# Side-chain changes in a minibinder against a Bradyrhizobium polyketide cyclase

Target, a polyketide cyclase from Bradyrhizobium: MERGKVTLEEKPLGATIQRWFPAPPELVYRNWIEAEQIRHWFATDGYEVTGCEIDARPGGKWRVDFRSSTGHVYFERGEFREMVPGKLLALTLTQVDGAHSGPETLITVTFKASRGGTDMTFHQVGYDSSLRRDGNAEGWQECFDKLAARLTSSNVTT

Starting binder, 64 residues: SEAKKAAIKKLLKLMKENDKDGDAEETLEQFLNHPGELLHQNYIAKKFEISEEELKELVKIIEQ

Here is the predicted structure of the unmutated complex.
Amino acid sequence: MERGKVTLEEKPLGATIQRWFPAPPELVYRNWIEAEQIRHWFATDGYEVTGCEIDARPGGKWRVDFRSSTGHVYFERGEFREMVPGKLLALTLTQVDGAHSGPETLITVTFKASRGGTDMTFHQVGYDSSLRRDGNAEGWQECFDKLAARLTSSNVTT
Amino acid sequence: SEAKKAAIKKLLKLMKENDKDGDAEETLEQFLNHPGELLHQNYIAKKFEISEEELKELVKIIEQ
């Protein structure tokens, strides 16, 4: 499974990840907004989802909690902005790691039918340092590897 | 302090041992703004192939 193309951006600090998935745009989109799907792919390597609350509507809030095998816990939270099923998803994301709260970032995801699957373009902007951007970009690639594996599996239904 | 300076020097030395992208010094500068964030520590340990235990010990000294 080949990872997506990553473009790192500087002013403002951001990252773009372009990746193809073997599933229709509507199914890829649903994996971003359904708690029962998010639980299976939204954690980076070494972490598992331990809580997932999704109010999937414009202005709705979301929160996902994570725990590592070594006991480290953190969570991510945000608010849905624009939502066009199967085409566009915009949401905010803030990472909270103990007493440290990262910046509020903006994620924009587009989904286009291509080659019998979906070309997904992920963009996140508003990082406070290139270290956070780079670490987050690697984490997203790990998550997208899991999403790709799920969408390749015969047990995922539309 | 001298202990803090020595810990920072040791961390940079460890990072340079596996600095595949050539950005160890820039990364260290940014890391030192918030060295207690575990997500940053985990990323640094993975990227530069540093022992998680050794990194935690160095961070304890740096934050004193």

All structures and outcomes described here come from computational prediction, and none is a laboratory measurement.

## E26K

Under E26K, the predicted affinity of the binder moves upward. Position 26 lies in binder helix 2, where glutamate and lysine alike only graze target S130, so the contacts do not explain the gain. One possibility is that a positive charge better suits a target helix that carries D134, E138 and E142. This variant becomes the parent sequence.

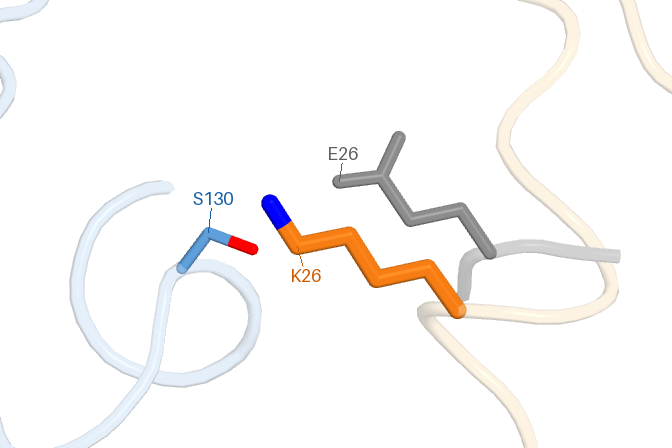
E26K beside target S130, with the old side chain in gray, the new one in orange and target residues in blue. Dashes in these pictures mark polar contacts in a single prediction; the description keeps to bonds found in a majority of the models.

## Y43D

Consider Y43D. Relative to the parent sequence, the computed affinity is sharply lowered. Y43, in binder helix 3, lies against target L131, D134 and G135, whereas the aspartate variant cannot be placed reliably on the target. A broad ring can cover the surface that a glycine leaves open. Aspartate probably gives up that cover while bringing a negative charge toward D134. Y43 is retained.

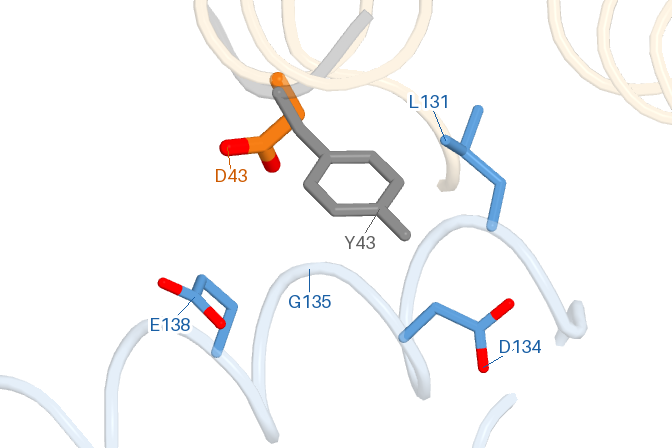
Y43D laid onto the earlier design's pose, with target L131, D134, G135 and E138.

## H40F

Judged against the parent sequence, H40F confers diminished predicted binding. H40, in binder helix 3, rests on target L131, and phenylalanine keeps this contact while also reaching R132. Elsewhere, binder H34 leaves target H100, and binder K46 loses its salt bridge to target E138. The larger, nonpolar ring may shift the binder enough to cost more than it adds. The change is discarded.

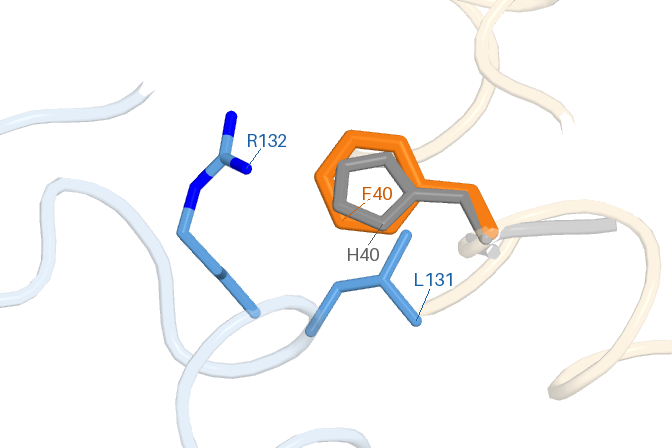
H40F with target L131 and R132.

## H40Q

The H40Q mutant is expected to bind the target about as well as the parent sequence does. Glutamine packs against target L131 as histidine did. Binder T27 gains contact with L131, binder H34 loses contact with target H100, and binder E37 is no longer close to the like charge of target D97. These shifts may offset one another, and a neutral polar side chain seems sufficient here. The parent keeps H40.

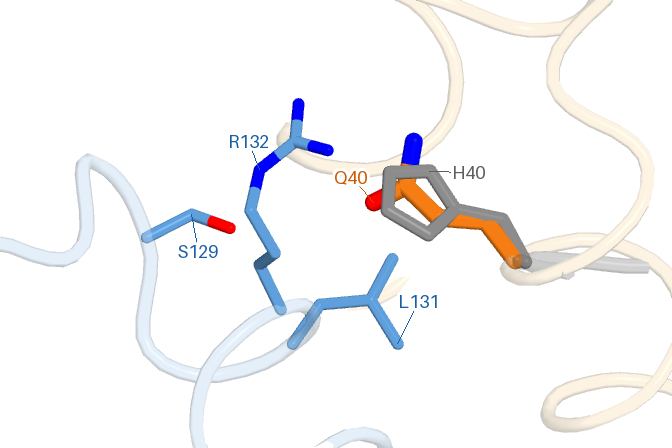
H40Q with target S129, L131 and R132.

## L38A

Under L38A, the modelled affinity is essentially unmoved. At this position in binder helix 3, both leucine and alanine touch target H72 and form a backbone hydrogen bond to target D97. A backbone bond does not require a long side chain, and the outer atoms of the leucine appear to contribute little. The change is not carried forward.

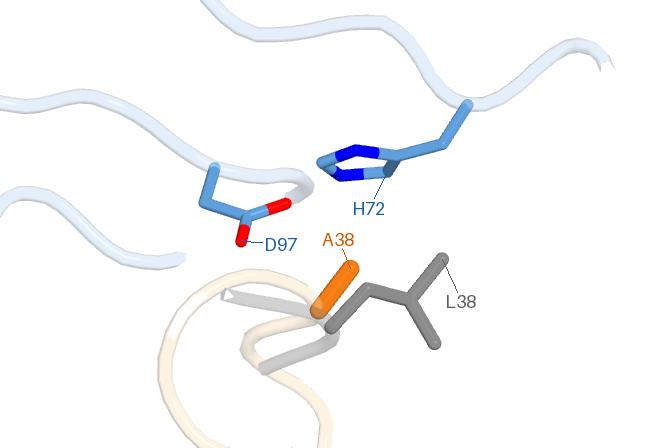
L38A with target H72 and D97.

## N42W

Consider N42W. The predicted affinity falls far below that of the parent sequence. N42, in binder helix 3, forms a hydrogen bond with target Y47, but with tryptophan no dependable binding arrangement emerges. The indole may be too bulky for a site occupied by a small amide, although this variant cannot separate crowding from loss of the bond. N42 stays.

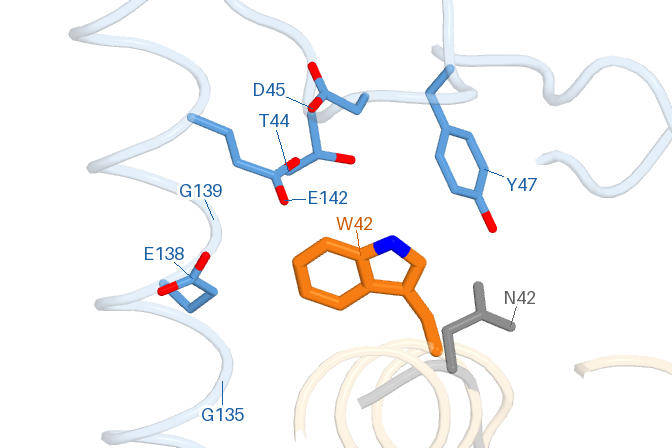
N42W with nearby target residues, including Y47, G135, E138 and E142.

## Q30Y

Judged against the parent sequence, Q30Y confers greatly diminished binding in the prediction. Q30, in binder helix 2, packs against target S129 and L131 and forms hydrogen bonds to S130 and the L131 backbone. The position of the tyrosine variant on the target is uncertain. A rigid ring with a distant hydroxyl probably cannot reproduce the fit of the amide at the beginning of this target helix. The change is rejected.

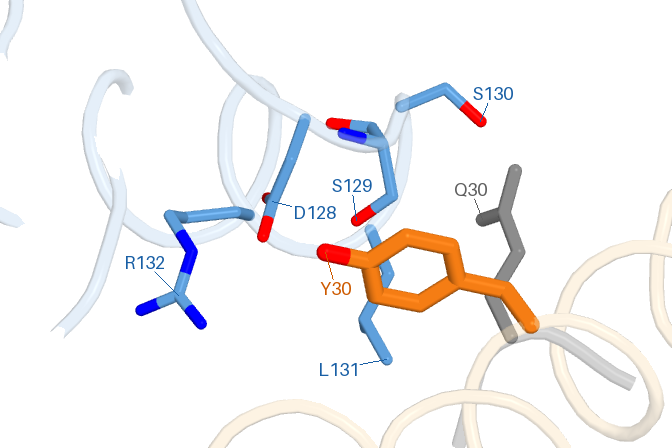
Q30Y superposed on the earlier design's pose, with target residues D128 through R132.

## Q30M

The Q30M mutant is predicted to bind the target less avidly than the parent sequence. Methionine packs against target S130 and L131, but the hydrogen bonds of the glutamine and its contact with S129 are gone. Because methionine is similarly slender and flexible, the result suggests that a suitable shape preserves the docking while the amide supplies something more. Q30 is kept.

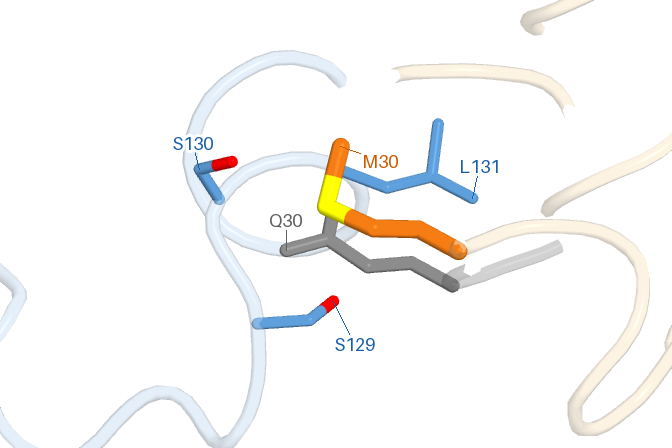
Q30M with target S129, S130 and L131.

## L39T

Under L39T, the computed affinity moves steeply downward. L39, in binder helix 3, sits against the target strand residues Y47, H72 and Y74. Of these, threonine keeps only Y74, although it adds side-chain and backbone hydrogen bonds to target D97. Binder H34 also loses contact with target H100. The new polar bonds apparently cannot replace nonpolar packing across the aromatic patch, and the parent is unchanged.

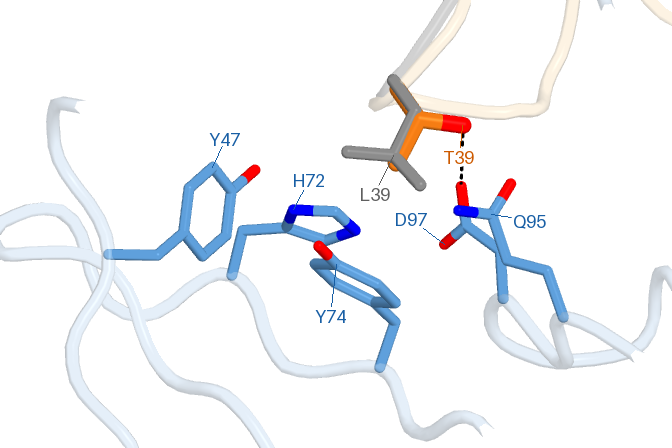
L39T with target Y47, H72, Y74, Q95 and D97.

## Q30H

Consider Q30H. Relative to the parent sequence, the expected affinity is markedly lowered. The variant yields no trustworthy complex in which to look for the bonds that glutamine makes to target S130 and the L131 backbone. Histidine can donate and accept hydrogen bonds, but its ring holds those atoms in a different geometry, so polarity alone seems insufficient. The change is dropped.

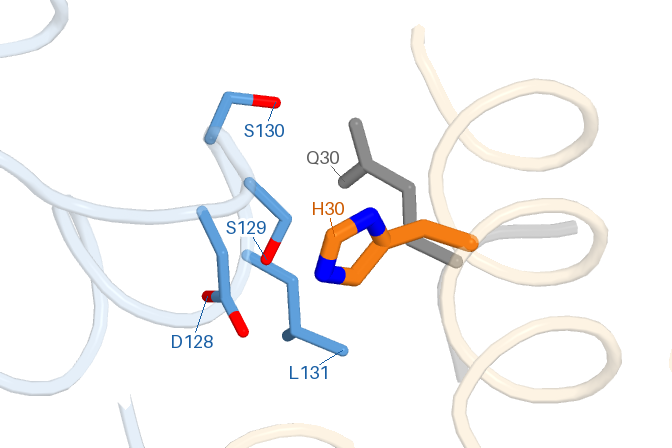
Q30H placed on the earlier design's pose, with target D128, S129, S130 and L131.

## H40E

Judged against the parent sequence, H40E confers much weaker predicted binding. Glutamate keeps the packing of histidine against target L131 and adds a salt bridge to target R132, so the contacts alone do not account for the loss. Since the similarly sized glutamine is tolerated, the charge is the likely cause, perhaps because a carboxylate is costly to shield from water beside a leucine. H40 remains.

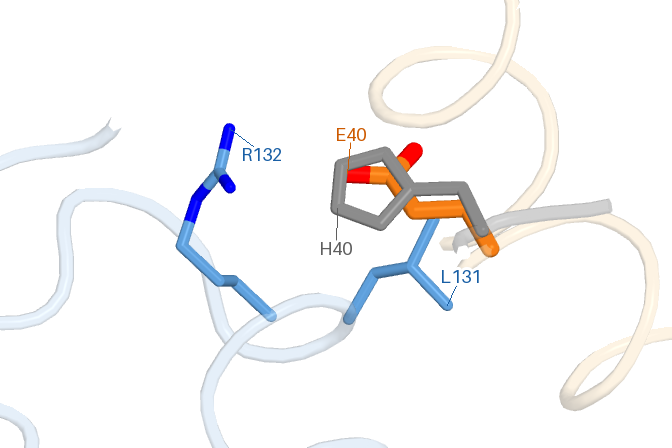
H40E with target L131 and R132.

## L39I

The L39I mutant should, by prediction, bind less avidly than the parent sequence. Isoleucine packs against target Y74, Q95 and D97 and forms a backbone hydrogen bond to D97, but it gives up the contacts of leucine with Y47 and H72. Like threonine, it branches next to the backbone, which may keep it from spanning the aromatic patch. Its greater nonpolar bulk could explain why it fares less poorly than threonine. L39 is retained.

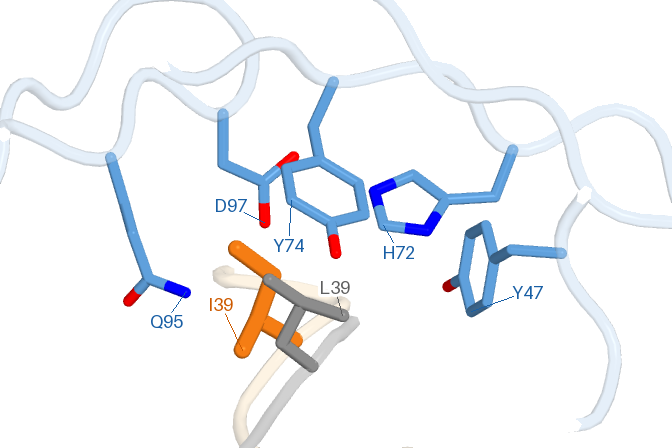
L39I with target Y47, H72, Y74, Q95 and D97.

## T27M

Under T27M, the predicted affinity moves upward. T27, in binder helix 2, only brushes target L131, whereas methionine packs against it. The longer, flexible, nonpolar side chain plausibly fills out the group of binder residues around this leucine, and methionine also tends to suit a helix better than threonine does. The variant, carrying E26K and T27M, becomes the parent sequence.

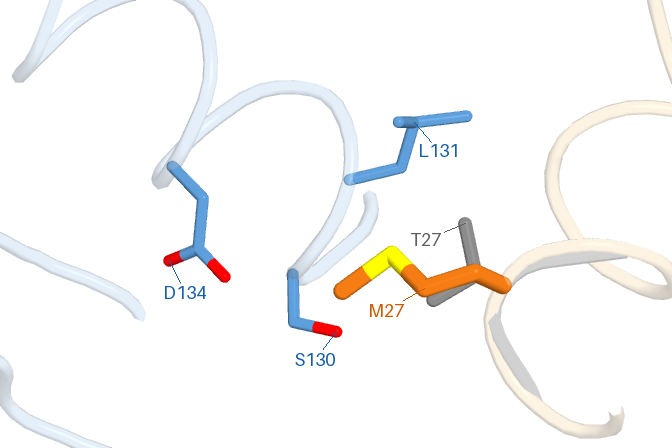
T27M with target S130, L131 and D134.

## L39I with M27 present

Consider L39I in the updated parent sequence. The modelled affinity is again lowered. Binder L39 now contacts target Y47, H72, Y74 and Q95. Isoleucine keeps Y74 and Q95 and adds a backbone hydrogen bond to D97, but once more it loses Y47 and H72. The recurrence supports the inference that the shape of leucine matters as well as its hydrophobicity. The change is not adopted.

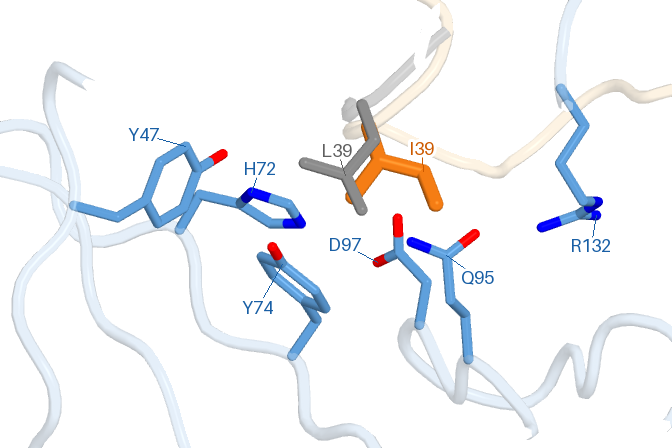
L39I with target Y47, H72, Y74, Q95, D97 and R132.

## F31Y

Judged against the parent sequence, F31Y confers diminished computed binding. F31, in binder helix 2, packs against target L131, which tyrosine scarcely reaches. Binder K46 gains packing with target E138, but binder H34 and L39 lose their contacts with target H100 and Q95, respectively. The added hydroxyl may need room or a polar partner, displacing the ring from the leucine. F31 stays.

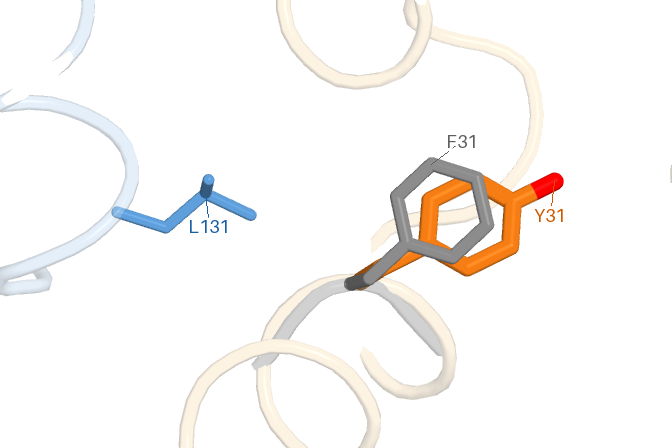
F31Y with target L131.

## L38A with M27 present

The L38A mutant is predicted to bind much as the current parent sequence does. Alanine again preserves the contact with target H72 and the backbone hydrogen bond to target D97, and binder H34 gains a hydrogen bond to target H100. In both backgrounds, therefore, the bulk of this side chain appears dispensable, unlike that of its neighbor L39. The parent keeps L38.

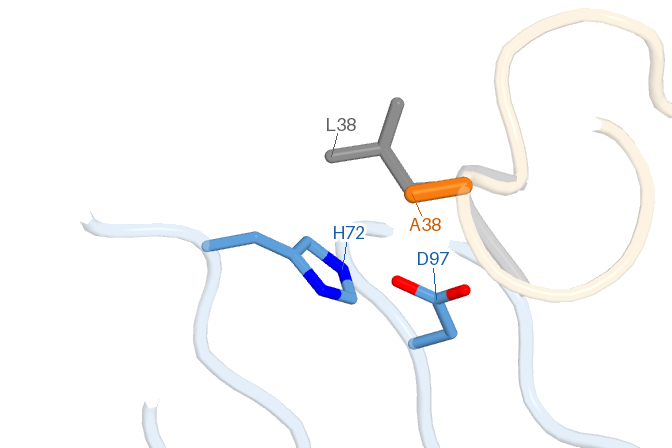
L38A with target H72 and D97.

## Q30I

Under Q30I, the expected affinity drops substantially. Glutamine fits against target S129 and L131 and bonds to S130 and the L131 backbone, while the isoleucine variant has no reliably defined placement. Isoleucine lacks the amide, as methionine does, but it is also branched near the backbone, so it probably sacrifices shape as well as hydrogen bonding. The change is discarded.

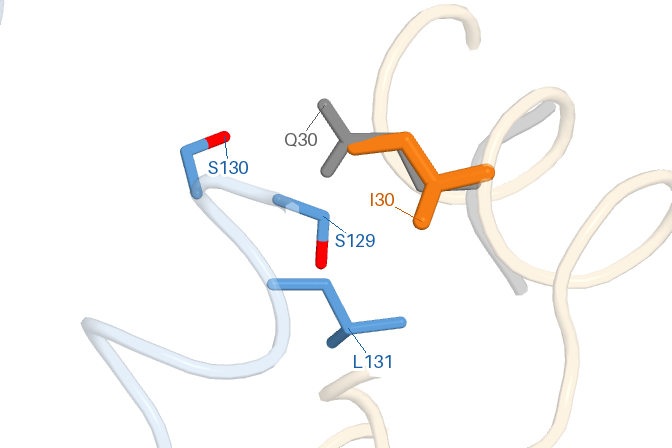
Q30I overlaid on the earlier design's pose, with target S129, S130 and L131.

## I44S

Consider I44S. Relative to the parent sequence, the predicted affinity is greatly lowered. I44, in binder helix 3, is another of the side chains touching target L131, and with serine the docking becomes uncertain. A small polar residue probably leaves a gap beside the leucine and may also loosen the packing between the binder's own helices. I44 is kept.

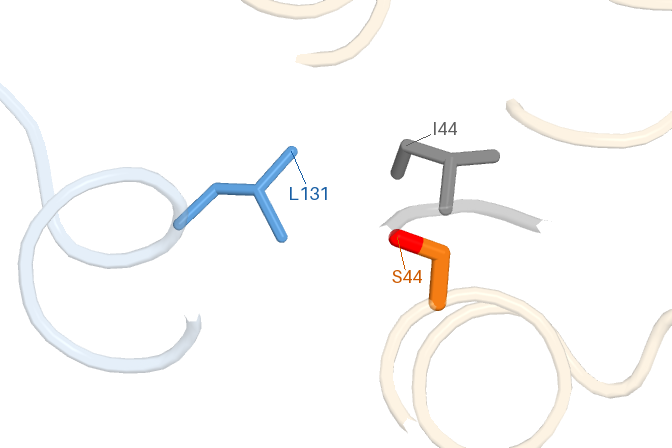
I44S with target L131.

## E37S

Judged against the parent sequence, E37S confers improved predicted binding. E37, in the binder loop before helix 3, forms a salt bridge with target R132 and both packs against and hydrogen-bonds to target H100, but it also presses against the like-charged target D97. Serine retains only the packing against H100.

Elsewhere, binder Q30 gains a hydrogen bond to the target S130 backbone, and binder H34 gains hydrogen bonds to target H100 and the A99 backbone. The bonds from the binder L38 backbone to target D97 and from binder N42 to target Y47 are lost. Relief of repulsion with D97, together with a resettling of the loop, plausibly outweighs these losses and that of the salt bridge. The change is carried forward.

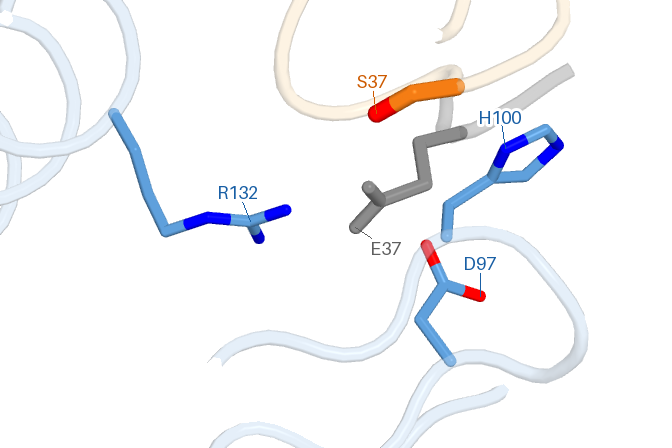
E37S with target D97, H100 and R132.

## The design with E26K, T27M and E37S

The best design overall combines E26K, T27M and E37S. Its modelled interface is well defined, and it is predicted to bind far better than the starting binder.

Final sequence: SEAKKAAIKKLLKLMKENDKDGDAEKMLEQFLNHPGSLLHQNYIAKKFEISEEELKELVKIIEQ

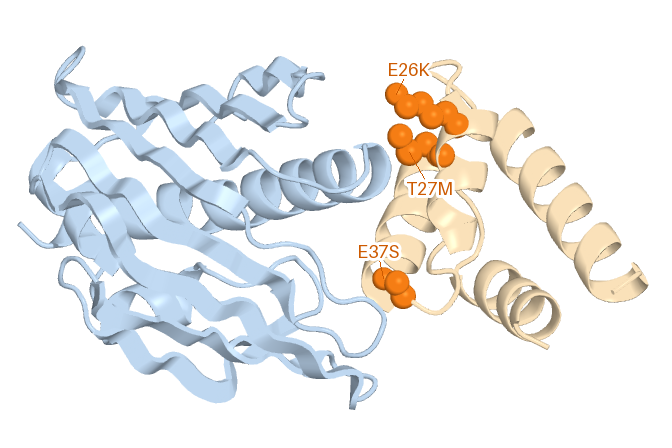
The whole final complex, with the target in pale blue, the binder in pale orange and the side chains that differ from the start as orange spheres.

## What the predictions favor against this target

The predictions favor close packing around target L131, supplied by binder M27, Q30, F31, H40, Y43 and I44. Methionine is preferred to threonine at 27, phenylalanine to tyrosine at 31, and isoleucine to serine at 44. Y43 extends the packed surface over target D134, G135 and E138, where aspartate is a poor substitute. Position 40 accepts histidine or glutamine, but phenylalanine and especially glutamate are disfavored.

Binder position 30 calls for glutamine, whose amide bonds to target S130 and the adjoining backbone. Methionine is a lesser substitute, and tyrosine, histidine and isoleucine are strongly disfavored. On the target strands, Y47, H72, Y74 and Q95 are best served by leucine at binder position 39, in preference to isoleucine or threonine. Position 38 tolerates alanine, while tryptophan at 42 is best avoided.

Around the edges, the predictions favor lysine over glutamate at binder position 26, and serine over glutamate at 37, near target D97. In the final model, binder H34 bonds to the target loop at A99 and H100, and binder K46 pairs with target E138 and E142, although neither position is varied here. A salt bridge to target R132 is not in itself a reason to choose an acidic residue, since at both 37 and 40 the predictions prefer a side chain that forms none.